Interviewer: The target is a putative nucleotidyltransferase from Cyanophyceae.

Target sequence: MNKEELKHYRSQIKSLAERYHAPNVRVFGSTVRDDNTPESDVDFLIDVSPEQTLFDLIRLTRALKELLGCEVDVAQSTVLHPIIRDEVLEQAVSLDDL

Starting nanobody, numbered sequentially along the chain: QVQLVESGGGSVQAGGSLRLSCAASGSISRIYIAGWFRQAPGKEREGVAALESSSGSTYYADSVKGRFTVSLDNAKNTVYLQMNSLKPEDTALYYCAALVKIPKDGGVIRIRAYWGQGTQVTVSA

Predicted complex (target, then binder):
């Protein structure tokens, strides 16, 4: 999944993120750096929300995989290791800026 | 490479108990969240119970609170759902799900979802 393909799903990704209480969903990793392949995973960065249940997190990850047809991995902004946190936050791109 | 296999389903009369097991293959020591979902015919799959491995925090659907208990046995790589005081409305196909920590290059830990094929639970009036 490349950046241009991912733009096609922007509104659907936002809808899933809202449904499952995942604020500030962003993309990072190889998709944003344009060094991915068609089989590459898509890495999402989300914030932690008080409304989000453990069920919501499982459901969101599954729904994104089903929507995009590729493996999807999620990172949570507040659990990033401090050493790498600044780099990931600088790299991450909002869905609107794709 | 994680595979989840459920067992322990079956038929029981109302008021009875069942214990579901979910055996995980692969690197289960990296489980972040484990959970159970269920789906009755003609209905959407709903969350039943979930557990966060590190904190031990649990979440339950309102319809099962006080009757169901989720647990994780790290030594056996197995997730359990103890179901007590079963009711006919608990009849469903029960699925195990897990979010597994995936370490990748750059040191960023991701989570990836896995789930099983389901095990049938039938509760007679």
């Amino acid at each position: 999944m490349n950046k241009e393909e991912l733009k096609h799903y922007r509104s659907q990704i936002k809808s899933l993120a809202e449904r499952y209480h995942a604020p500030n969903v962003r993309v990072f990793g190889s998709t944003v750096r344009d060094d991915n392949t068609p089989e590459s995973d898509v890495d999402f960065l989300i914030d932690v929300s008080p409304e989000q249940t453990l069920f919501d997190l499982i459901r969101l990850t599954r729904a994104l995989k089903e929507l995009l047809g590729c493996e999807v991995d999620v990172a949570q902004s507040t659990v990033l290791h401090p050493i790498i946190r600044d780099e990931v936050l600088e790299q991450a791109v909002s869905l609107d800026d794709l | 490479q994680v595979q989840l296999v459920e067992s322990g389903g079956g038929s029981v009369q109302a008021g009875g108990s069942l214990r579901l097991s979910c055996a995980a293959s692969g690197s289960i020591s990296r489980i972040y969240i484990a959970g159970w979902f269920r789906q009755a015919p003609g209905k959407e799959r709903e969350g039943v119970a979930a557990l966060e491995s590190s904190s031990g925090s649990t979440y339950y659907a309102d319809s099962v609170k006080g009757r169901f208990t989720v647990s994780l046995d790290n030594a056996k790589n197995t997730v359990y759902l103890q179901m007590n005081s079963l009711k006919p409305e608990d009849t469903a196909l029960y699925y195990c799900a897990a979010l597994v920590k995936i370490p990748k290059d750059g040191g960023v830990i991701r989570i990836r979802a896995y789930w099983g094929q389901g095990t049938q639970v039938t509760v007679s009036a």

Designer: All structures and binding changes here are computed rather than measured, reflecting how a predictive model judges each variant's interface.

Interviewer: Quick check on the binder substitutions Ile33→Leu, Glu52→Leu and Gly107→Lys: predicted gain, loss or wash?

Designer: A large predicted loss. Ile33, in CDR1, rests against the target's helical Leu54 and Ile58, while Glu52 in CDR2 and Gly107 in CDR3 only graze the target. The candidate has no reliable placement, so its contacts cannot identify a culprit.

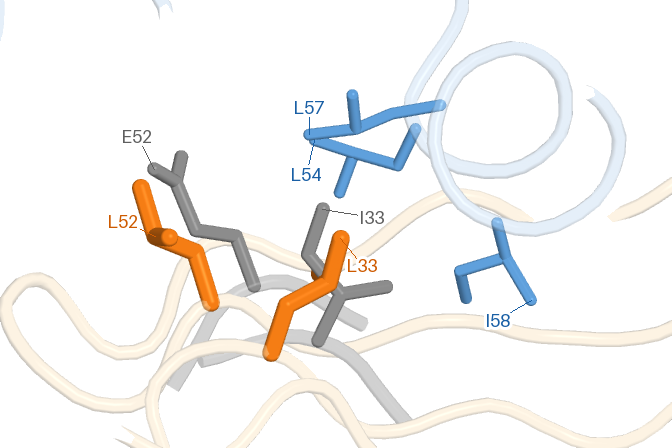
Ile33→Leu and Glu52→Leu near the target's Leu54, Leu57 and Ile58, with old side chains gray, new ones orange and target residues blue. In every panel, a dashed line is a polar contact in that particular model; the description keeps to bonds found in a majority of the models.

Interviewer: Is predicted binding weaker or stronger with Glu52→Met, Leu99→Glu and Val108→Tyr?

Designer: Much weaker in the prediction, again without a trustworthy pose. In CDR3, Leu99 meets the target's Leu57 and Ile58, and Val108 its Phe28 and Ile84. A charge at the first greasy patch or a bulky ring at the second could be costly.

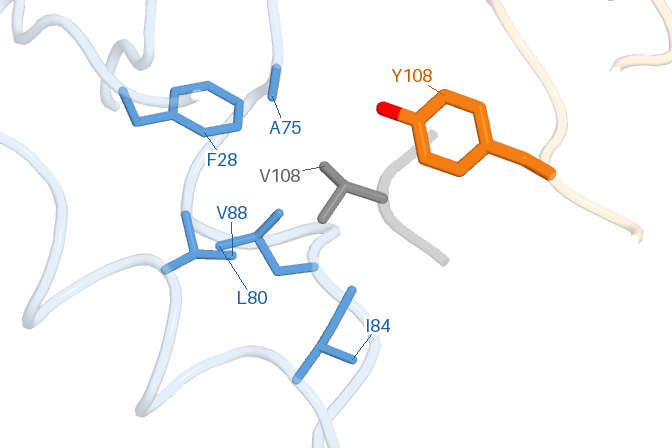
Val108→Tyr, laid onto the earlier pose, beside the target's Phe28, Leu80, Ile84 and Val88.

Interviewer: After Ile33→Phe, Arg112→His and Ala113→Asn, does predicted binding go down?

Designer: Yes, it is predicted to drop sharply, and the binder sits differently. Phe33 now lies against the target's Ile84, Glu87, Val88 and Gln91, and Asn113 leaves the target's Thr61 for His81. Arg112, in CDR3, forms salt bridges with the target's Asp41, Glu71 and Asp73, whereas His112 holds nothing steadily. Shorter and mostly uncharged, histidine probably suits that acidic patch poorly.

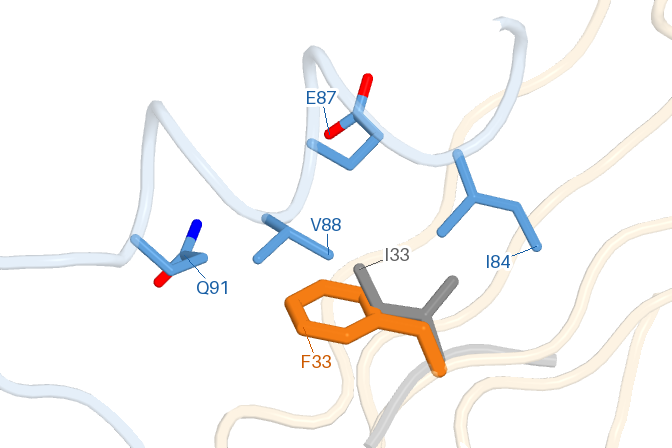
Ile33→Phe, with the old binder laid onto the new pose, near the target's Ile84, Glu87, Val88 and Gln91.

Interviewer: What happens to predicted affinity with Val100→Ile, Gly107→Tyr and Ile111→Val, all in CDR3?

Designer: Predicted affinity rises, making this the running best. Where glycine offers no side chain, Tyr107 lies against the target's His81, Ile83 and Ile84 and adds a backbone hydrogen bond with His81. Val111 keeps the backbone pairing with the target's strand at Val74, and position 100 still has no lasting contact. The binder's Val108 also reaches the target's Leu80. Tyrosine is the likeliest contributor, though it isn't tested alone.

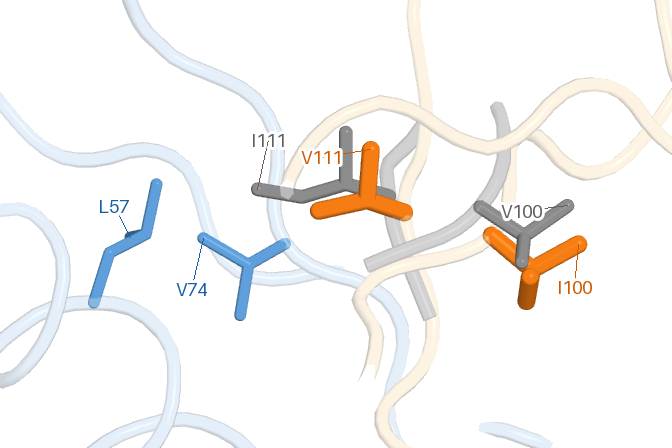
Ile111→Val and Val100→Ile with the target's Leu57 and Val74.

Interviewer: Predicted gain, loss or no change from Val108→Ile and Ala113→Asp?

Designer: A large predicted loss. Asp113 gains salt bridges with the target's Arg62 and Lys65, but Ile108 only brushes the target's Ile84, giving up Phe28 and Leu80. The binder's Lys104 loses its bridges to the target's Asp41 and Asp43, and Tyr107 loses its backbone bond. Losses along CDR3 may outweigh the new charge pairs.

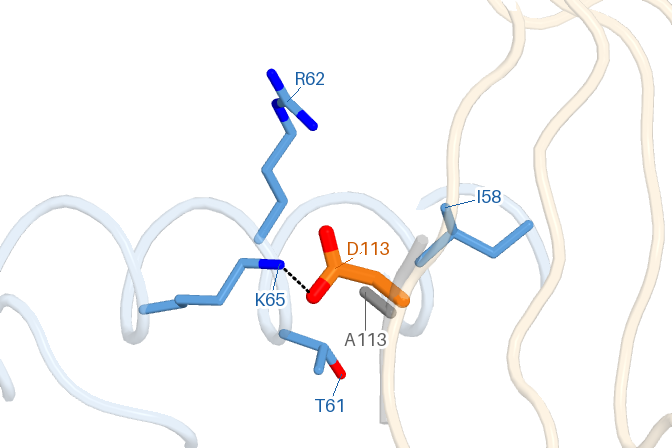
Ala113→Asp beside the target's Thr61, Arg62 and Lys65.

Interviewer: Give a verdict on Ile33→Val with Val108→Ile: modelled as tighter, looser or the same?

Designer: Modelled as far looser. Val33 keeps the target's Leu54 and Ile58, and Ile108 trades the target's Leu80 for Val88. Tyr107's backbone bond goes, as does Ala113's contact with the target's Arg62. Such modest shifts don't readily explain so large a drop.

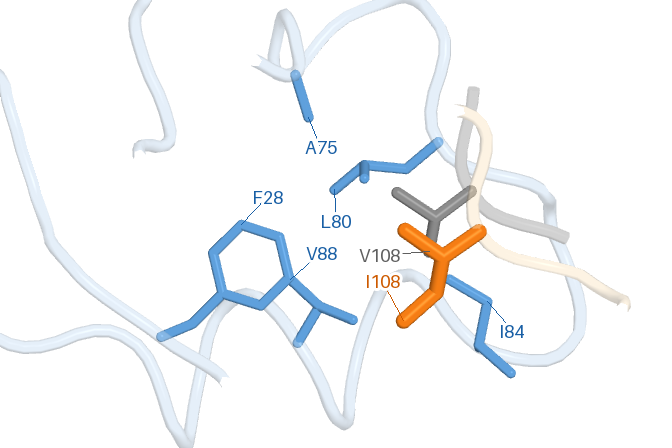
Val108→Ile among the target's Phe28, Leu80, Ile84 and Val88.

Interviewer: Quick check on Ile102→Val with Ala113→Asp: predicted gain, loss or wash?

Designer: A heavy predicted loss. Position 102, in CDR3, gives up a faint contact with the target's Asp73, while Asp113 pairs with the target's Lys65. Elsewhere, the binder's Lys104 loses the target's Asp41, Val108 loses Phe28, and Tyr107's backbone bond disappears. The loop seems less well seated.

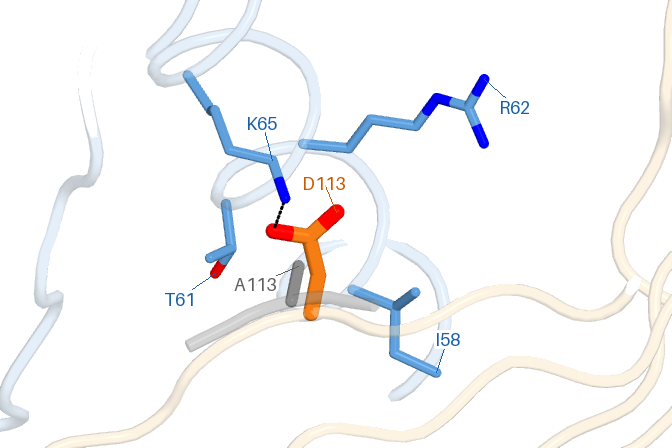
Ala113→Asp near the target's Ile58, Thr61, Arg62 and Lys65.

Interviewer: Is predicted binding weaker or stronger with Glu52→Pro and Ala113→Asp?

Designer: Stronger in the prediction, so this becomes the running best. Asp113 keeps alanine's contacts with the target's Thr61 and Arg62 and adds both a salt bridge and a backbone hydrogen bond to Lys65. An acid complements that basic stretch of helix. Pro52 touches the target's Leu54 less than glutamate does, while the binder's Tyr59 gains contact there. Since Asp113 also appears in losing candidates, its value probably depends on accompanying residues.

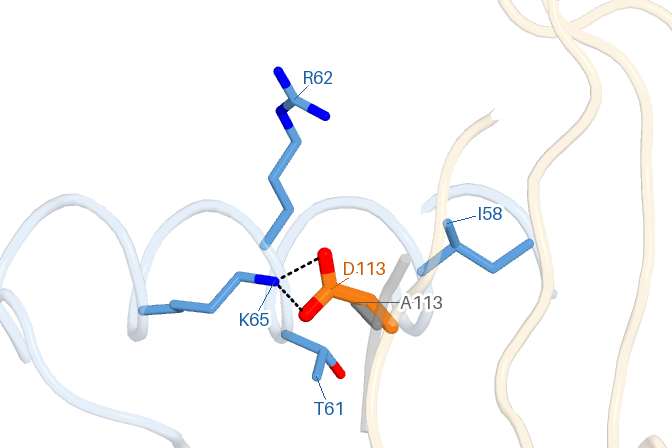
Ala113→Asp alongside the target's Thr61, Arg62 and Lys65.

Interviewer: After Ile33→Val, Gly106→Pro and Val108→Ile, does predicted binding go down?

Designer: No, it is predicted to go up, and this is now the running best. Ile108 extends valine's contacts with the target's Phe28 and Ile84 to Leu80 and Val88, filling out that hydrophobic patch. Val33 keeps the same partners. Pro106 has no stable contact but may stiffen CDR3. The Val33 and Ile108 pair fared badly earlier, so Pro106, or the inherited Pro52 and Asp113, presumably makes the difference.

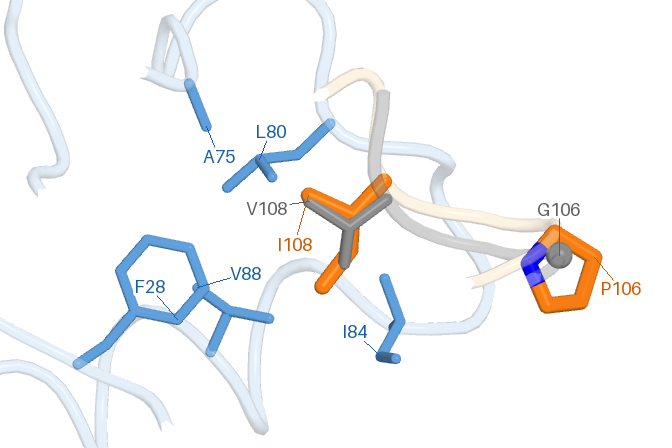
Val108→Ile and Gly106→Pro with the target's Phe28, Leu80, Ile84 and Val88.

Interviewer: What happens to predicted affinity with Leu99→Asp and Ile108→Ala?

Designer: Predicted affinity falls steeply, and no convincing pose emerges. Leu99 covers the target's Leu57, Ile58 and Thr61, where a carboxylate would have no charged partner. Alanine is probably too small to span Ile108's patch. Both hydrophobic anchors change together, so neither takes the blame alone.

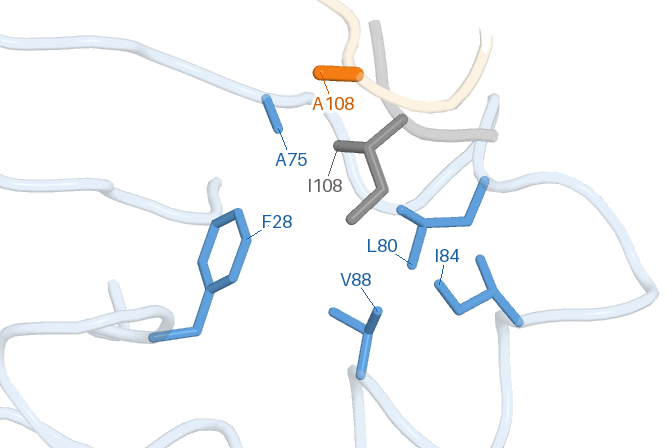
Ile108→Ala, laid onto the earlier pose, facing the target's Phe28, Leu80, Ile84 and Val88.

Interviewer: Predicted gain, loss or no change from Ser29→Gly, Pro52→Glu and Ile102→Val?

Designer: A predicted loss. Position 29, in CDR1, stays clear of the target, and position 102 still skims its Asp73. Glu52 regains contact with the target's Leu54, and the binder's framework Arg45 moves away from the target's like-charged Arg62. These contacts don't explain the decline, though extra backbone flexibility might.

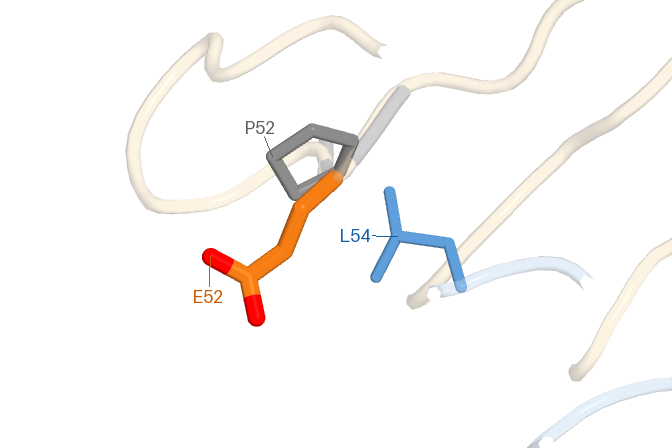
Pro52→Glu next to the target's Leu54.

Interviewer: Give a verdict on Tyr59→His, Ile102→Val and Asp113→Arg: modelled as tighter, looser or the same?

Designer: Modelled as much looser, with no dependable pose. Tyr59, in CDR2, covers the target's Thr53, Leu54 and Phe55, and histidine is smaller and more polar. Arg113 would replace a salt bridge with positive charge beside the target's Arg62 and Lys65. Either could plausibly hurt more than trimming peripheral Ile102.

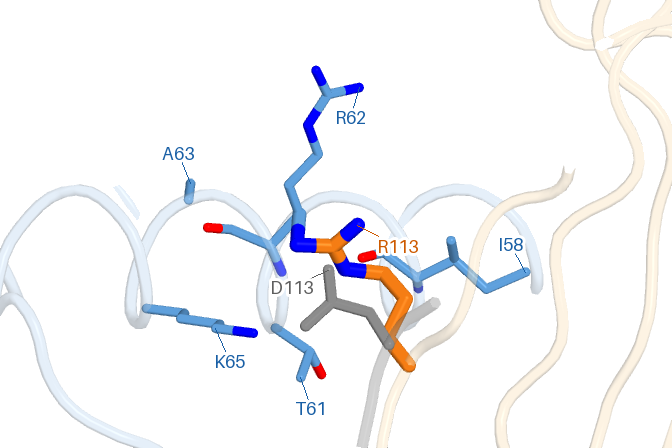
Asp113→Arg by the target's Thr61, Arg62 and Lys65.

Interviewer: Quick check on Ala50→Phe, Tyr59→Phe and Arg112→Asn: predicted gain, loss or wash?

Designer: A large predicted loss, with the binder's placement uncertain. Ala50, in CDR2, sits against the target's Leu54 and Phe55, perhaps leaving no room for a ring. Phe59 sheds only a hydroxyl. Neutral Asn112 cannot replace arginine's salt bridges to the target's Asp41, Glu71 and Asp73, echoing the candidate with His112.

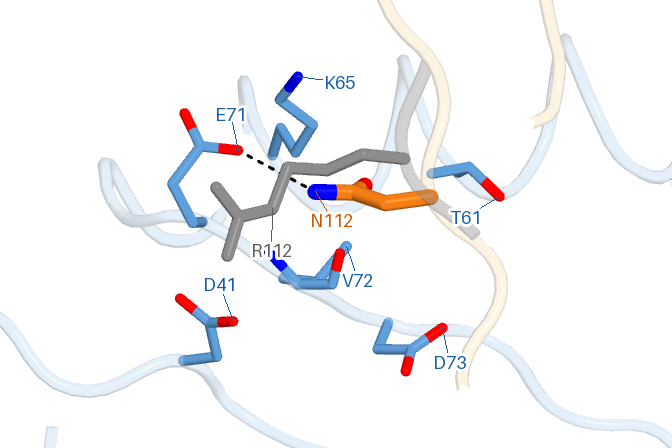
Arg112→Asn near the target's Asp41, Glu71 and Asp73.

Interviewer: Is predicted binding weaker or stronger with Ile102→Tyr, Tyr107→Thr and Asp113→Gln?

Designer: Far weaker in the prediction, and the pose is unresolved. Thr107 lacks the ring that covers the target's His81, Ile83 and Ile84, Gln113 lacks the charge that pairs with its Lys65, and Tyr102 adds bulk near its Asp73. Their separate effects are unknown.

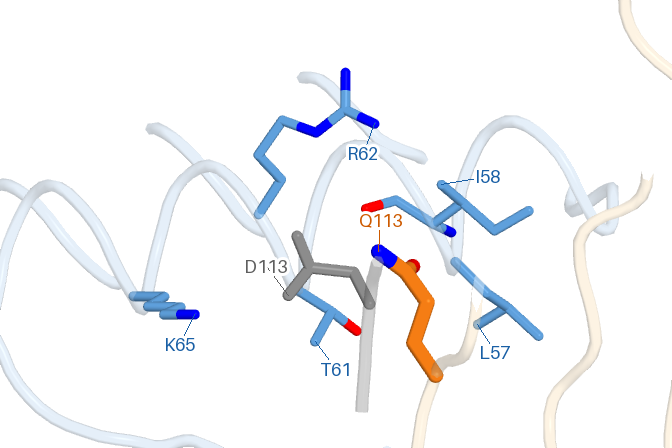
Asp113→Gln beside the target's Thr61, Arg62 and Lys65.

Interviewer: After Ser57→Gln, Asp105→Glu and Ile108→Val, does predicted binding go down?

Designer: No, it is predicted to stay about level, and the running best stands. Position 57, in CDR2, still grazes the target's Leu54, and position 105, in CDR3, loses a marginal contact with its Ile84. Val108 keeps the target's Phe28 and Ile84 but not Leu80 or Val88. Tyr107's backbone bond also goes, so neither that bond nor isoleucine's extra reach seems essential here.

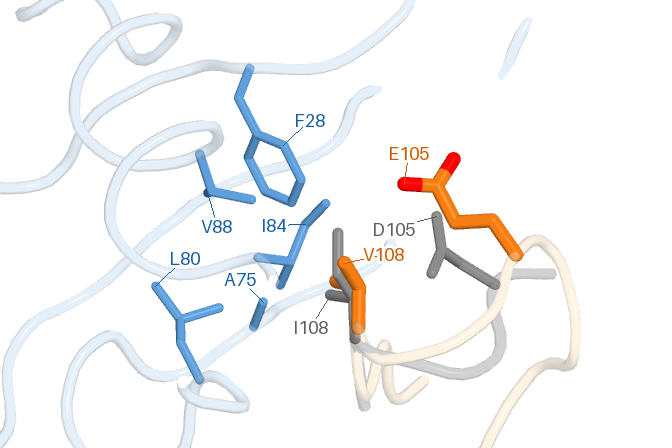
Ile108→Val and Asp105→Glu with the target's Phe28, Leu80, Ile84 and Val88.

Interviewer: What happens to predicted affinity with Val33→Ile and Ile102→Val?

Designer: Predicted affinity holds roughly steady, so neither substitution is kept. Ile33 meets the target's Leu54 and Ile58 just as valine does, and Val102 remains on the fringe of its Asp73. Both positions appear to accept either branched side chain in this background.

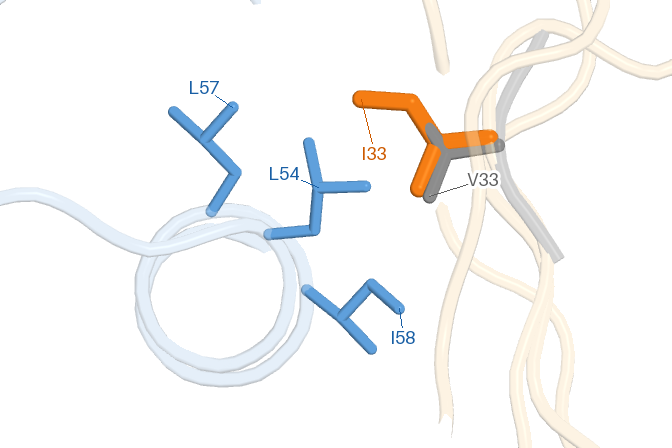
Val33→Ile against the target's Leu54, Leu57 and Ile58.

Interviewer: Predicted gain, loss or no change from Tyr32→Arg, Tyr59→Phe and Arg110→Lys?

Designer: A predicted loss. Arg32, in CDR1, forfeits tyrosine's hydrogen bond to the target's Gln76. Phe59 keeps the same neighbours, and Lys110, in CDR3, preserves arginine's contacts, including the salt bridge to the target's Asp43. However, the binder's Lys104 loses its bridges to the target's Asp43 and Asp73. The missing polar contacts may account for the decline.

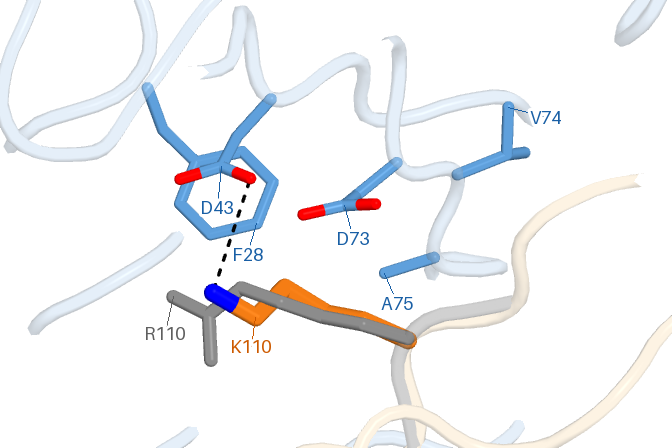
Arg110→Lys near the target's Phe28, Asp43 and Asp73.

Interviewer: Which design is best overall?

Designer: The one carrying Ile33→Val, Glu52→Pro, Val100→Ile, Gly106→Pro, Gly107→Tyr, Val108→Ile, Ile111→Val and Ala113→Asp. It is predicted to bind far better than the start, with a confidently modelled interface.

Its sequence is: QVQLVESGGGSVQAGGSLRLSCAASGSISRIYVAGWFRQAPGKEREGVAALPSSSGSTYYADSVKGRFTVSLDNAKNTVYLQMNSLKPEDTALYYCAALIKIPKDPYIIRVRDYWGQGTQVTVSA

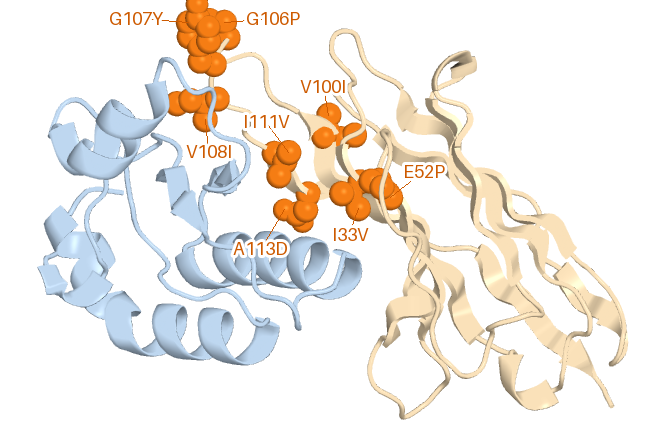
The whole final complex, with the target pale blue, the binder pale orange and side chains that differ from the start as orange spheres.

Interviewer: What does this target want from a binder?

Designer: The predictions favor hydrophobic cover on two patches. The target's helix from Leu54 to Ile58 takes valine or isoleucine at binder position 33, small Ala50, aromatic Tyr59 and Leu99, supported by framework Phe37 and Trp115. The patch around the target's Phe28 and Ile84 takes tyrosine at binder position 107 and isoleucine or valine at 108.

They also favor matched charges: the binder's Lys104, Arg110 and Arg112 facing the target's acidic Asp41, Asp43, Glu71 and Asp73, and the binder's Asp113 facing its Lys65, in a design with Pro52. Keep binder position 111 paired with the target's Val74 backbone, and Tyr32 bonded to its Gln76.

They disfavor candidates with acids at 99, rings at 33, 50 or 108, alanine at 108, no positive charge at 112, or arginine at 113. Every candidate changes several residues, so these preferences are inferences, and the same substitution can fare differently in different company.